# Designing a nanobody against a Pseudoalteromonas STAS/SEC14 domain-containing protein

Target sequence: MFKPHGEWFYKISPPCVFIEFRGCVNKEAFVDFTNKIADEITGNSIKNLHHLIINVKQFELATAESVHIAKAYFETVKSRGYKQVDYVAPNSVAQSLIESVWKDSGLKVTFHKDINSFLEINPQCEEMRAWLESAT

Starting nanobody binder, numbered sequentially like the target: QVQLQESGGGLVQAGGSLRLSCAASGSTFIFRRMGWYRQAPGKLRELVAAIKFNGSTKYADSVKGRFTISRDNAKNTVYLQMNSLKAEDTAVYYCNAELAGLGPPIKYWGQGTQVTVSS

This is the structural model for those sequences.
């Protein structure tokens, strides 16, 4: 087992889950992320989560192993009740990777150039601007 | 579609040993927790042993020192080595696995394997 590599941050503000991935994310970091967020949801009895917002401005790469795991993991997202997925600031390599990860999920994934573009379409998320910008 | 397949159950004399295996198929998931539960006739299903992805373990008091749980993360397989078996260990043993996620953990169960300990 390798040590976690890459960084992740999240904030839950129902119905939204905001996530940031930075750097080169390996399998161990992804598994740690999934465990931490599940513990918070369960421990606080959080319900009615429908919208994922994932900031990838500082994301560089994911290992092939972590991509395989992410594909399987994200295939469960629709059955959990999520209906909308937005990615913020992917580079072209990241966008291709993300499209591969979500290919068989049954969910529409929308890409936004930056935080401003995302908030123009999703003004209900405006109060999260400071969090989205500080995570960069 | 995740399926858990148990094996290794059967009939054994008291004092004997059995090794149960449970393999998960149909996904590349890394389960945060895998384990074994058992249910004897007329009793509630009870935890026997559990093991987390990081290797930490938990055992029911009634099996401590006699049973050992282990997992092979590469094979998505959990094992239960059962030594010094007693008649009261007779039960159907169920494999369980939990998947962390963006909601309540998803729990998967096997169909069960019978363990019968004759006195």
């Amino acid at each position: 087992m390798f040590k976690p590599h890459g960084e992740w941050f999240y904030k839950i503000s129902p119905p939204c889950v905001f996530i940031e991935f930075r750097g080169c994310v390996n399998k161990e970091a992804f598994v740690d992320f999934t465990n931490k967020i599940a513990d918070e949801i369960t421990g606080n009895s959080i319900k009615n989560l429908h919208h994922l917002i994932i900031n990838v401005k500082q994301f560089e790469l994911a290992t092939a192993e972590s991509v395989h795991i992410a594909k399987a993991y994200f295939e469960t997202v629709k059955s959990r009740g999520y209906k909308q997925v937005d990615y913020v600031a992917p580079n072209s390599v990241a966008q291709s990777l993300i499209e591969s990860v979500w290919k068989d999920s049954g969910l529409k994934v929308t890409f936004h150039k930056d935080i401003n573009s995302f908030l123009e379409i999703n003004p209900q998320c405006e109060e999260m601007r400071a969090w989205l910008e500080s995570a960069t | 579609q995740v399926q858990l397949q148990e094996s290794g159950g059967g009939l054994v004399q008291a004092g004997g040993s059995l090794r149960l295996s449970c393999a998960a198929s149909g996904s590349t998931f890394i389960f945060r927790r895998m384990g074994w539960y058992r249910q004897a006739p007329g009793k509630l299903r009870e935890l026997v042993a559990a093991i987390k992805f990081n290797g930490s373990t938990k055992y029911a008091d009634s099996v401590k020192g006699r049973f050992t749980i282990s997992r092979d993360n590469a094979k998505n397989t959990v094992y239960l080595q059962m030594n010094s078996l007693k008649a009261e260990d007779t039960a159907v043993y169920y494999c369980n696995a939990e998947l962390a996620g963006l909601g309540p953990p998803i729990k998967y169960w096997g169909q069960g394997t019978q363990v019968t300990v004759s006195s």

All structures and binding outcomes here are computed predictions, not measurements.

## The CDR1 and CDR3 loops

Step 1 makes Thr28His and Leu102Gln in the binder. Thr28 grazes the target, while Leu102 sits against target Ile37, Leu52, Tyr73 and Tyr82. Is this a gain, a loss or neutral for binding?

Prediction: A loss, so the starting design stays. The variant cannot be placed reliably. Glutamine may suit that hydrophobic pocket poorly, though His28 could also contribute.

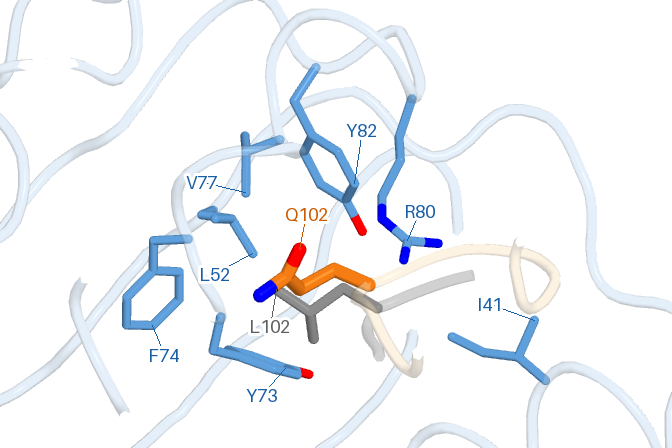
Leu102Gln near target Leu52, Tyr73 and Tyr82, with the old side chain gray, the new one orange and target residues blue. In every panel, a dashed line is a polar contact in that particular model; some don't hold up in repeat predictions, and the text doesn't count them.

Step 2 tries Arg32Pro and Pro104Lys. Binder Arg32 forms a salt bridge with target Asp39, and Pro104 a backbone hydrogen bond to target Arg80. Does the variant bind more strongly?

Prediction: No, it appears to bind far more weakly and is dropped. No dependable pose emerges. Adding one proline and removing another could reshape both loops.

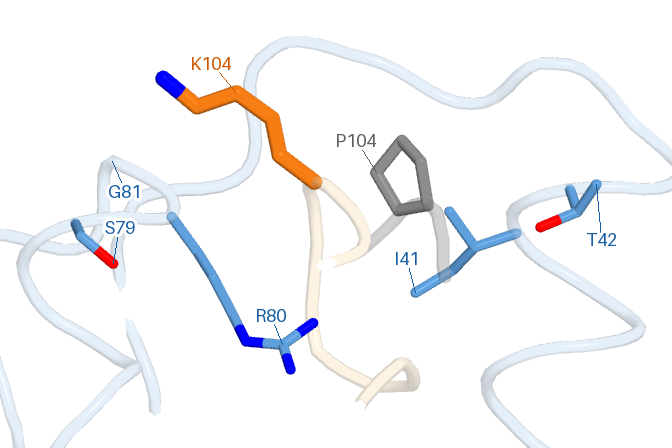
Pro104Lys beside target Ile41, Ser79 and Arg80.

Step 3 combines Thr28Val and Phe29Gln. Binder Thr28 brushes target His68, Ile69 and Ala72, and Phe29 rests on that same alanine. Does the pair favor or disfavor binding?

Prediction: It does neither and is not kept. Val28 meets target His68, while Gln29 touches target Ala72 and hydrogen-bonds to its backbone. This patch seems to accept varied chemistry.

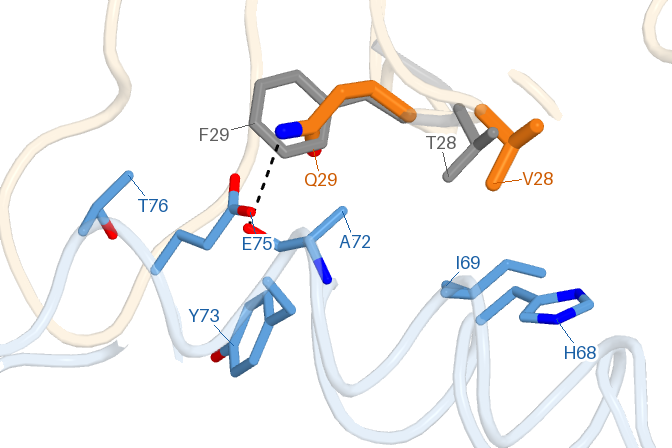
Phe29Gln and Thr28Val near target His68, Ile69 and Ala72.

Step 4 makes Leu99Gln, replacing a leucine in light contact with target Thr76 and Arg80. Gain, loss or neutral?

Prediction: Neutral, so leucine stays. Gln99 also only skims the surface, and binder Phe29 loses its contact with target Ala72. A side chain so little engaged can probably afford to be polar.

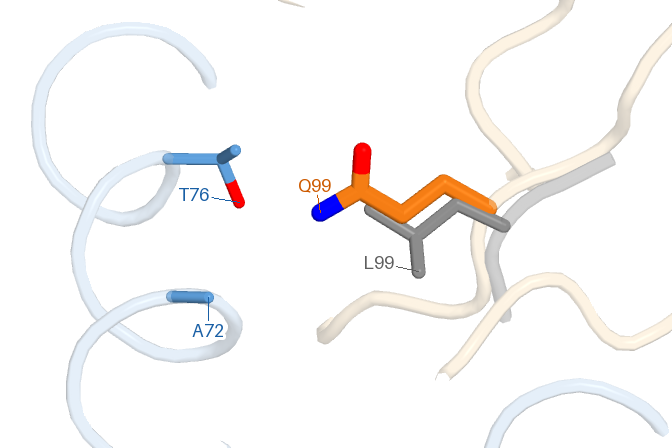
Leu99Gln beside target Ala72 and Thr76.

## The tip of CDR3

Step 5 introduces Leu102Glu and Gly103Asp. Binder Leu102 occupies the pocket by target Tyr73 and Tyr82, while Gly103 lightly touches target Ala38, Ile41 and Arg80. Is binding stronger?

Prediction: No, it appears far weaker, and the pair is discarded. The binding arrangement is uncertain, but stripping water from carboxylates near hydrophobic side chains is likely to be costly.

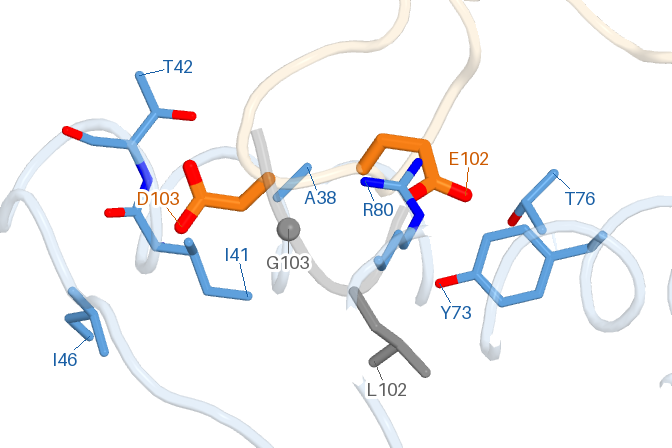
Leu102Glu and Gly103Asp, laid onto the earlier pose, near target Ile41, Tyr73 and Arg80.

Step 6 replaces the same pocket leucine and neighboring glycine through Leu102Thr and Gly103Tyr. Does this uncharged pair favor or disfavor binding?

Prediction: It strongly disfavors binding and is set aside. With no trustworthy pose, one can only infer that threonine underfills the pocket, that tyrosine crowds the loop, or both.

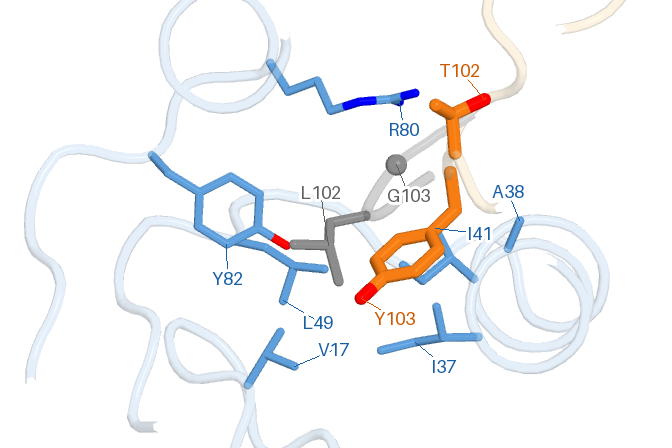
Leu102Thr and Gly103Tyr, overlaid on the earlier pose, near target Ile37, Ile41 and Tyr82.

Step 7 makes Gly103Arg alone, where glycine skims target Ala38, Ile41 and Arg80. Gain, loss or neutral?

Prediction: A large loss, so glycine stays. The complex is not modelled with confidence. Arginine may be too bulky here, or the loop may need glycine's flexibility.

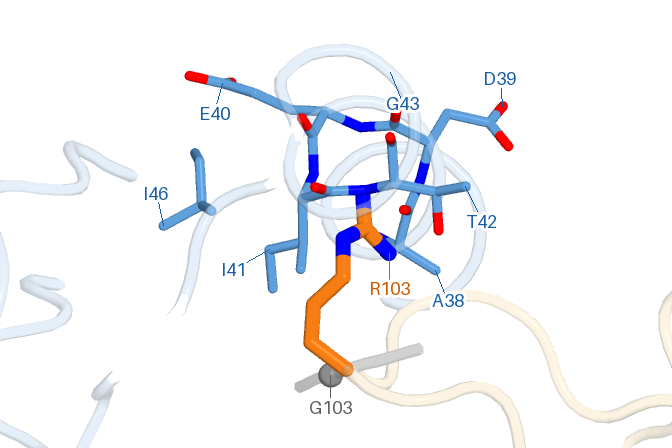
Gly103Arg, placed on the earlier pose, near target Ala38, Asp39 and Ile41.

Step 8 puts a much smaller side chain at that lightly touching position with Gly103Ser. Does this bind more strongly than the best design so far?

Prediction: No, it appears to bind far more weakly and is dropped. Its placement is again unreliable. Since even serine fails, the loop probably needs backbone angles or a close fit that glycine alone allows.

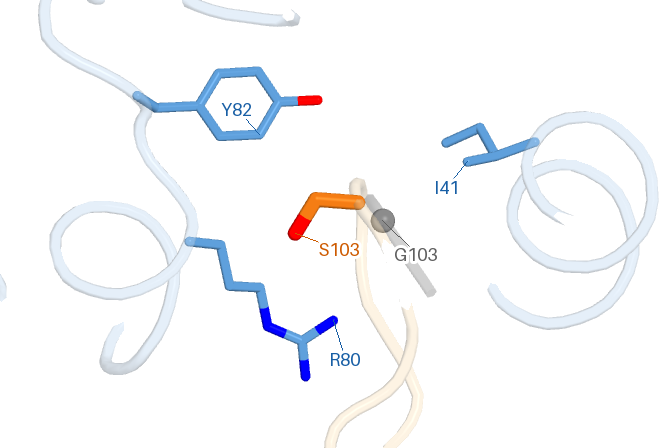
Gly103Ser beside target Ile41, Arg80 and Tyr82.

Step 9 makes Leu102Ser, removing the side chain that contacts target Ile37, Leu52, Tyr73 and Tyr82. Is binding favored or disfavored?

Prediction: It is strongly disfavored, so leucine remains. No clear pose results. This single substitution suggests that the pocket needs nonpolar bulk, consistent with the glutamine, glutamate and threonine variants.

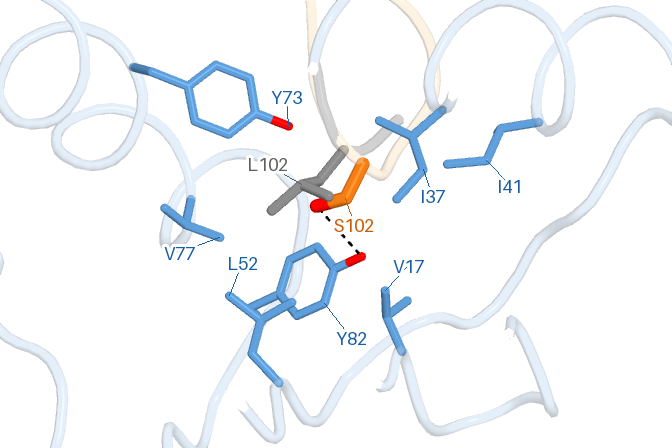
Leu102Ser among target Ile37, Leu52, Tyr73 and Tyr82.

## CDR2 and its neighboring loops

Step 10 pairs Lys52Asp with Leu102Pro. Binder Lys52 has no lasting target contact, while Leu102 fills the pocket and makes a backbone hydrogen bond to target Tyr82. Gain, loss or neutral?

Prediction: A gain, making this the best design so far. Pro102 keeps that bond and lies against target Tyr73, Phe74, Val77, Arg80 and Tyr82, while Asp52 finds no steady partner. Binder Ala100 and Gly101 now engage target Tyr73, and binder Pro104 meets target Ile41, although some other contacts lapse. Proline may stiffen the loop while staying nonpolar, but neither substitution can be credited alone.

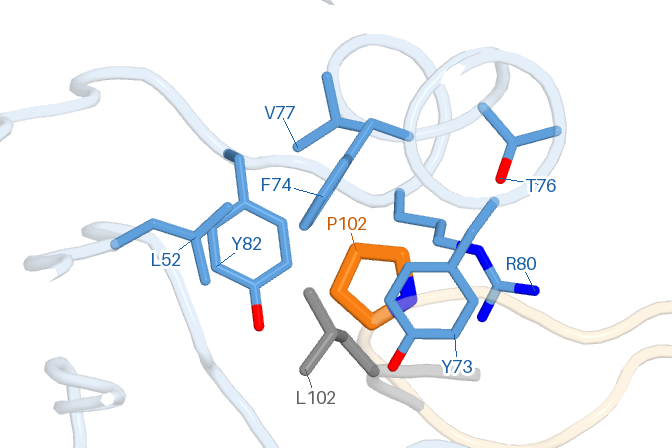
Leu102Pro among target Tyr73, Phe74, Val77 and Tyr82.

Step 11 adds hydroxyl groups to this new design through Phe29Tyr and Phe53Tyr. The old rings contact target Glu75 and Val31, respectively. Does the variant bind more strongly?

Prediction: No, it appears to bind more weakly and is not kept. Tyr53 still meets target Val31, but Tyr29 has no stable contact. The binder shifts, gaining backbone hydrogen bonds to target Arg80 while losing the Arg32 salt bridge and the hold of Ala100 and Gly101 on target Tyr73. That exchange may explain the decline.

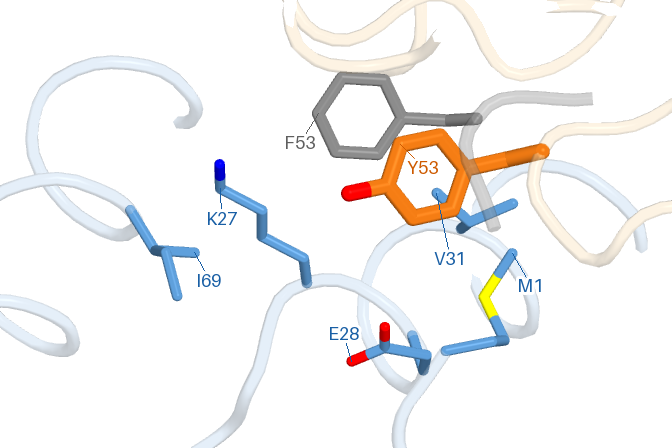
Phe53Tyr near target Lys27, Val31 and Ile69.

## Around target Asn35 and Tyr73

Step 12 tries Arg32Pro and Pro102Ile. Binder Arg32 touches target Ala38 and pairs with Asp39, while binder Pro102 sits in the pocket by target Tyr73. Does this favor or disfavor binding?

Prediction: It strongly disfavors binding and is discarded. The contacts cannot be read reliably. Isoleucine's branching may fit poorly, but Arg32Pro also featured in the large loss at step 2, so proline may distort CDR1.

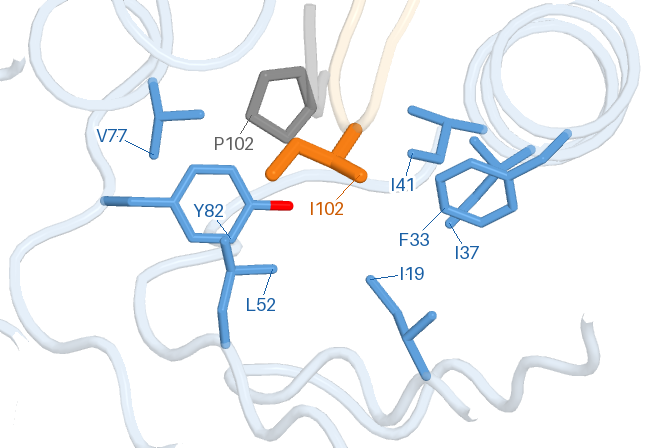
Pro102Ile among target Ile19, Ile37, Val77 and Tyr82.

Step 13 makes Ala100Leu, enlarging a side chain that rests on target Tyr73. Gain, loss or neutral?

Prediction: A gain, and it is carried forward. Leu100 reaches target Thr34 and Ala72 as well as Tyr73, probably filling space that alanine leaves empty. Binder Arg33 gains a salt bridge to target Asp39, and binder Arg32 and Asp52 engage target Asn35. These additions seem to outweigh losing Gly101's hydrogen bond and Pro102's contact with target Phe74.

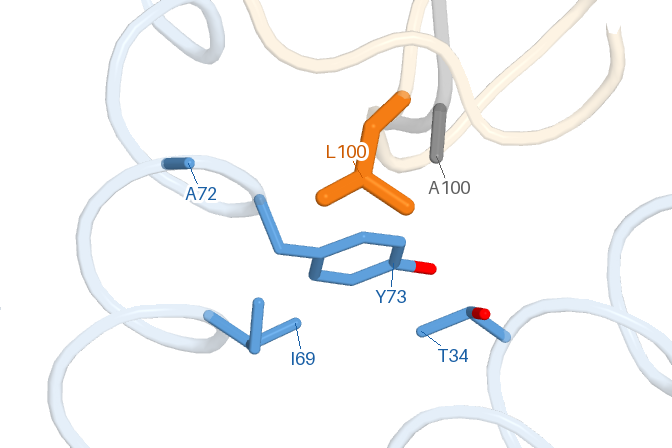
Ala100Leu beside target Thr34, Ala72 and Tyr73.

Step 14 restores the original leucine with Pro102Leu. The proline currently touches target Tyr73, Val77, Arg80 and Tyr82. Is binding stronger?

Prediction: No, it appears comparable, so proline stays. Leucine regains target Ile37 and Leu52, but binder Arg32 and Asp52 lose contacts with target Asn35. The pocket seems to accept either residue, which cautions against attributing step 10 to proline alone.

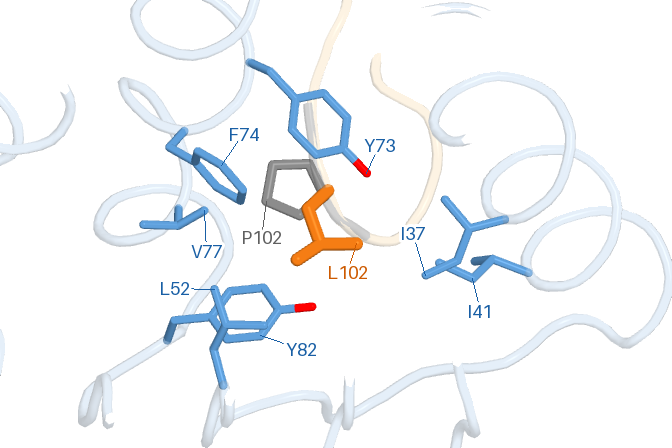
Pro102Leu among target Ile37, Leu52, Tyr73 and Tyr82.

Step 15 combines Asp52Asn and Pro102Ala. Binder Asp52 hydrogen-bonds to target Asn35, and Pro102 occupies the pocket. Is binding favored or disfavored?

Prediction: It is strongly disfavored, and neither substitution is kept. No convincing pose is found. Alanine may be too small for the pocket, though removing the charge at binder position 52 could matter too.

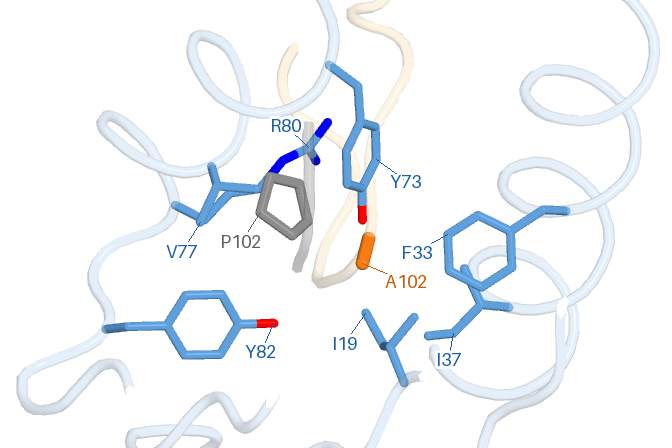
Pro102Ala among target Tyr73, Val77, Arg80 and Tyr82.

Step 16 makes Gly101Asp, where glycine only grazes target Tyr73 and Arg80. Gain, loss or neutral?

Prediction: A loss, so glycine remains. Asp101 forms a salt bridge with target Arg80 and a hydrogen bond to Thr76. However, binder Arg32, Leu100 and Pro102 lose packing against target Asn35, Ala72 and Arg80, respectively. An attractive charge pair may not repay the packing it disturbs.

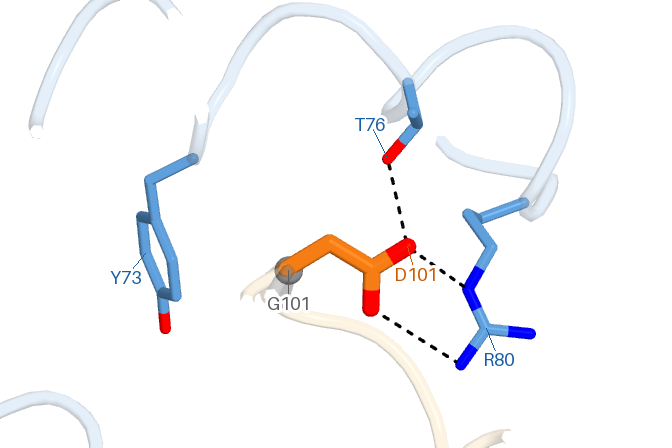
Gly101Asp beside target Tyr73, Thr76 and Arg80.

Step 17 makes Arg32Tyr and Phe53Tyr. Binder Arg32 engages target Asn35, Ala38 and Asp39, while binder Phe53 lies against target Val31 and Ile69. Does the variant bind more strongly?

Prediction: Yes, it appears to, and both substitutions are kept. Tyr32 has no steady target contact, but Tyr53 touches target Lys27 and Val31 and hydrogen-bonds to the lysine. The pose shifts, bringing binder Phe31 onto target Phe30 and Ala72 while binder Asp52 loses its hydrogen bond. The new packing may explain the gain. Credit belongs to the pair, especially as Phe53Tyr was also part of the loss at step 11.

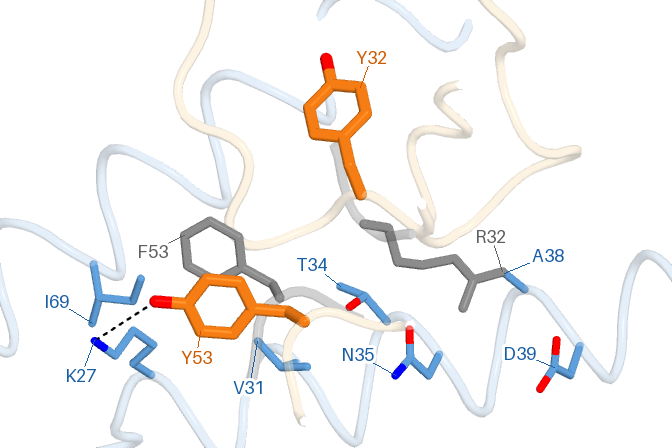
Phe53Tyr and Arg32Tyr near target Lys27, Val31, Asn35 and Asp39.

## The whole interface

The best design overall comes from step 17 and carries Arg32Tyr, Lys52Asp, Phe53Tyr, Ala100Leu and Leu102Pro. It is predicted to bind far better than the start, with a confidently modelled interface.

Final sequence: QVQLQESGGGLVQAGGSLRLSCAASGSTFIFYRMGWYRQAPGKLRELVAAIDYNGSTKYADSVKGRFTISRDNAKNTVYLQMNSLKAEDTAVYYCNAELLGPGPPIKYWGQGTQVTVSS

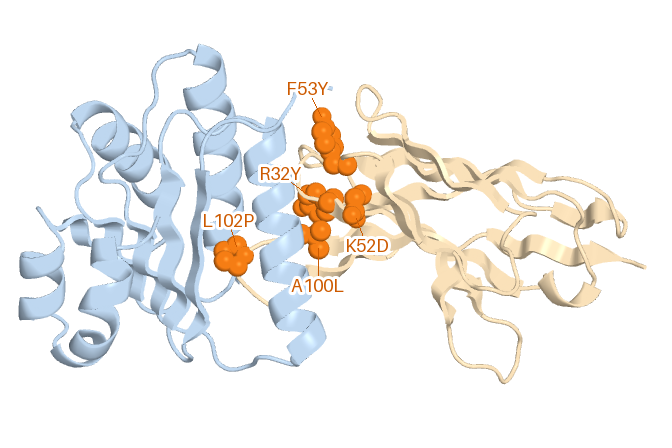
The final complex, with the target pale blue, the binder pale orange and side chains that differ from the start as orange spheres.

The predictions favor a nonpolar CDR3 anchor. Binder position 102 suits proline or leucine against target Tyr73 and Tyr82, and position 100 does better with leucine than alanine, ending against target Thr34, Asn35 and Ala38. Backbone hydrogen bonds tie binder Leu99, Leu100 and Pro104 to target Arg80, and binder Pro102 to target Tyr82.

Elsewhere, the favored model has hydrophobic binder Ile30 and Phe31 around target Ile69, and a positive binder Arg33 opposite target Asp39. Binder Tyr53 and Asn54 supply hydrogen bonds to target Lys27 and Asp32. Of these, only position 53 is varied, so the others' roles rest on modelled contacts.

The predictions argue against small or polar residues at binder position 102, replacing Gly103, and aspartate at 101. Less certainly, they also argue against proline at 32. New polar contacts appear worthwhile only when the surrounding packing holds up.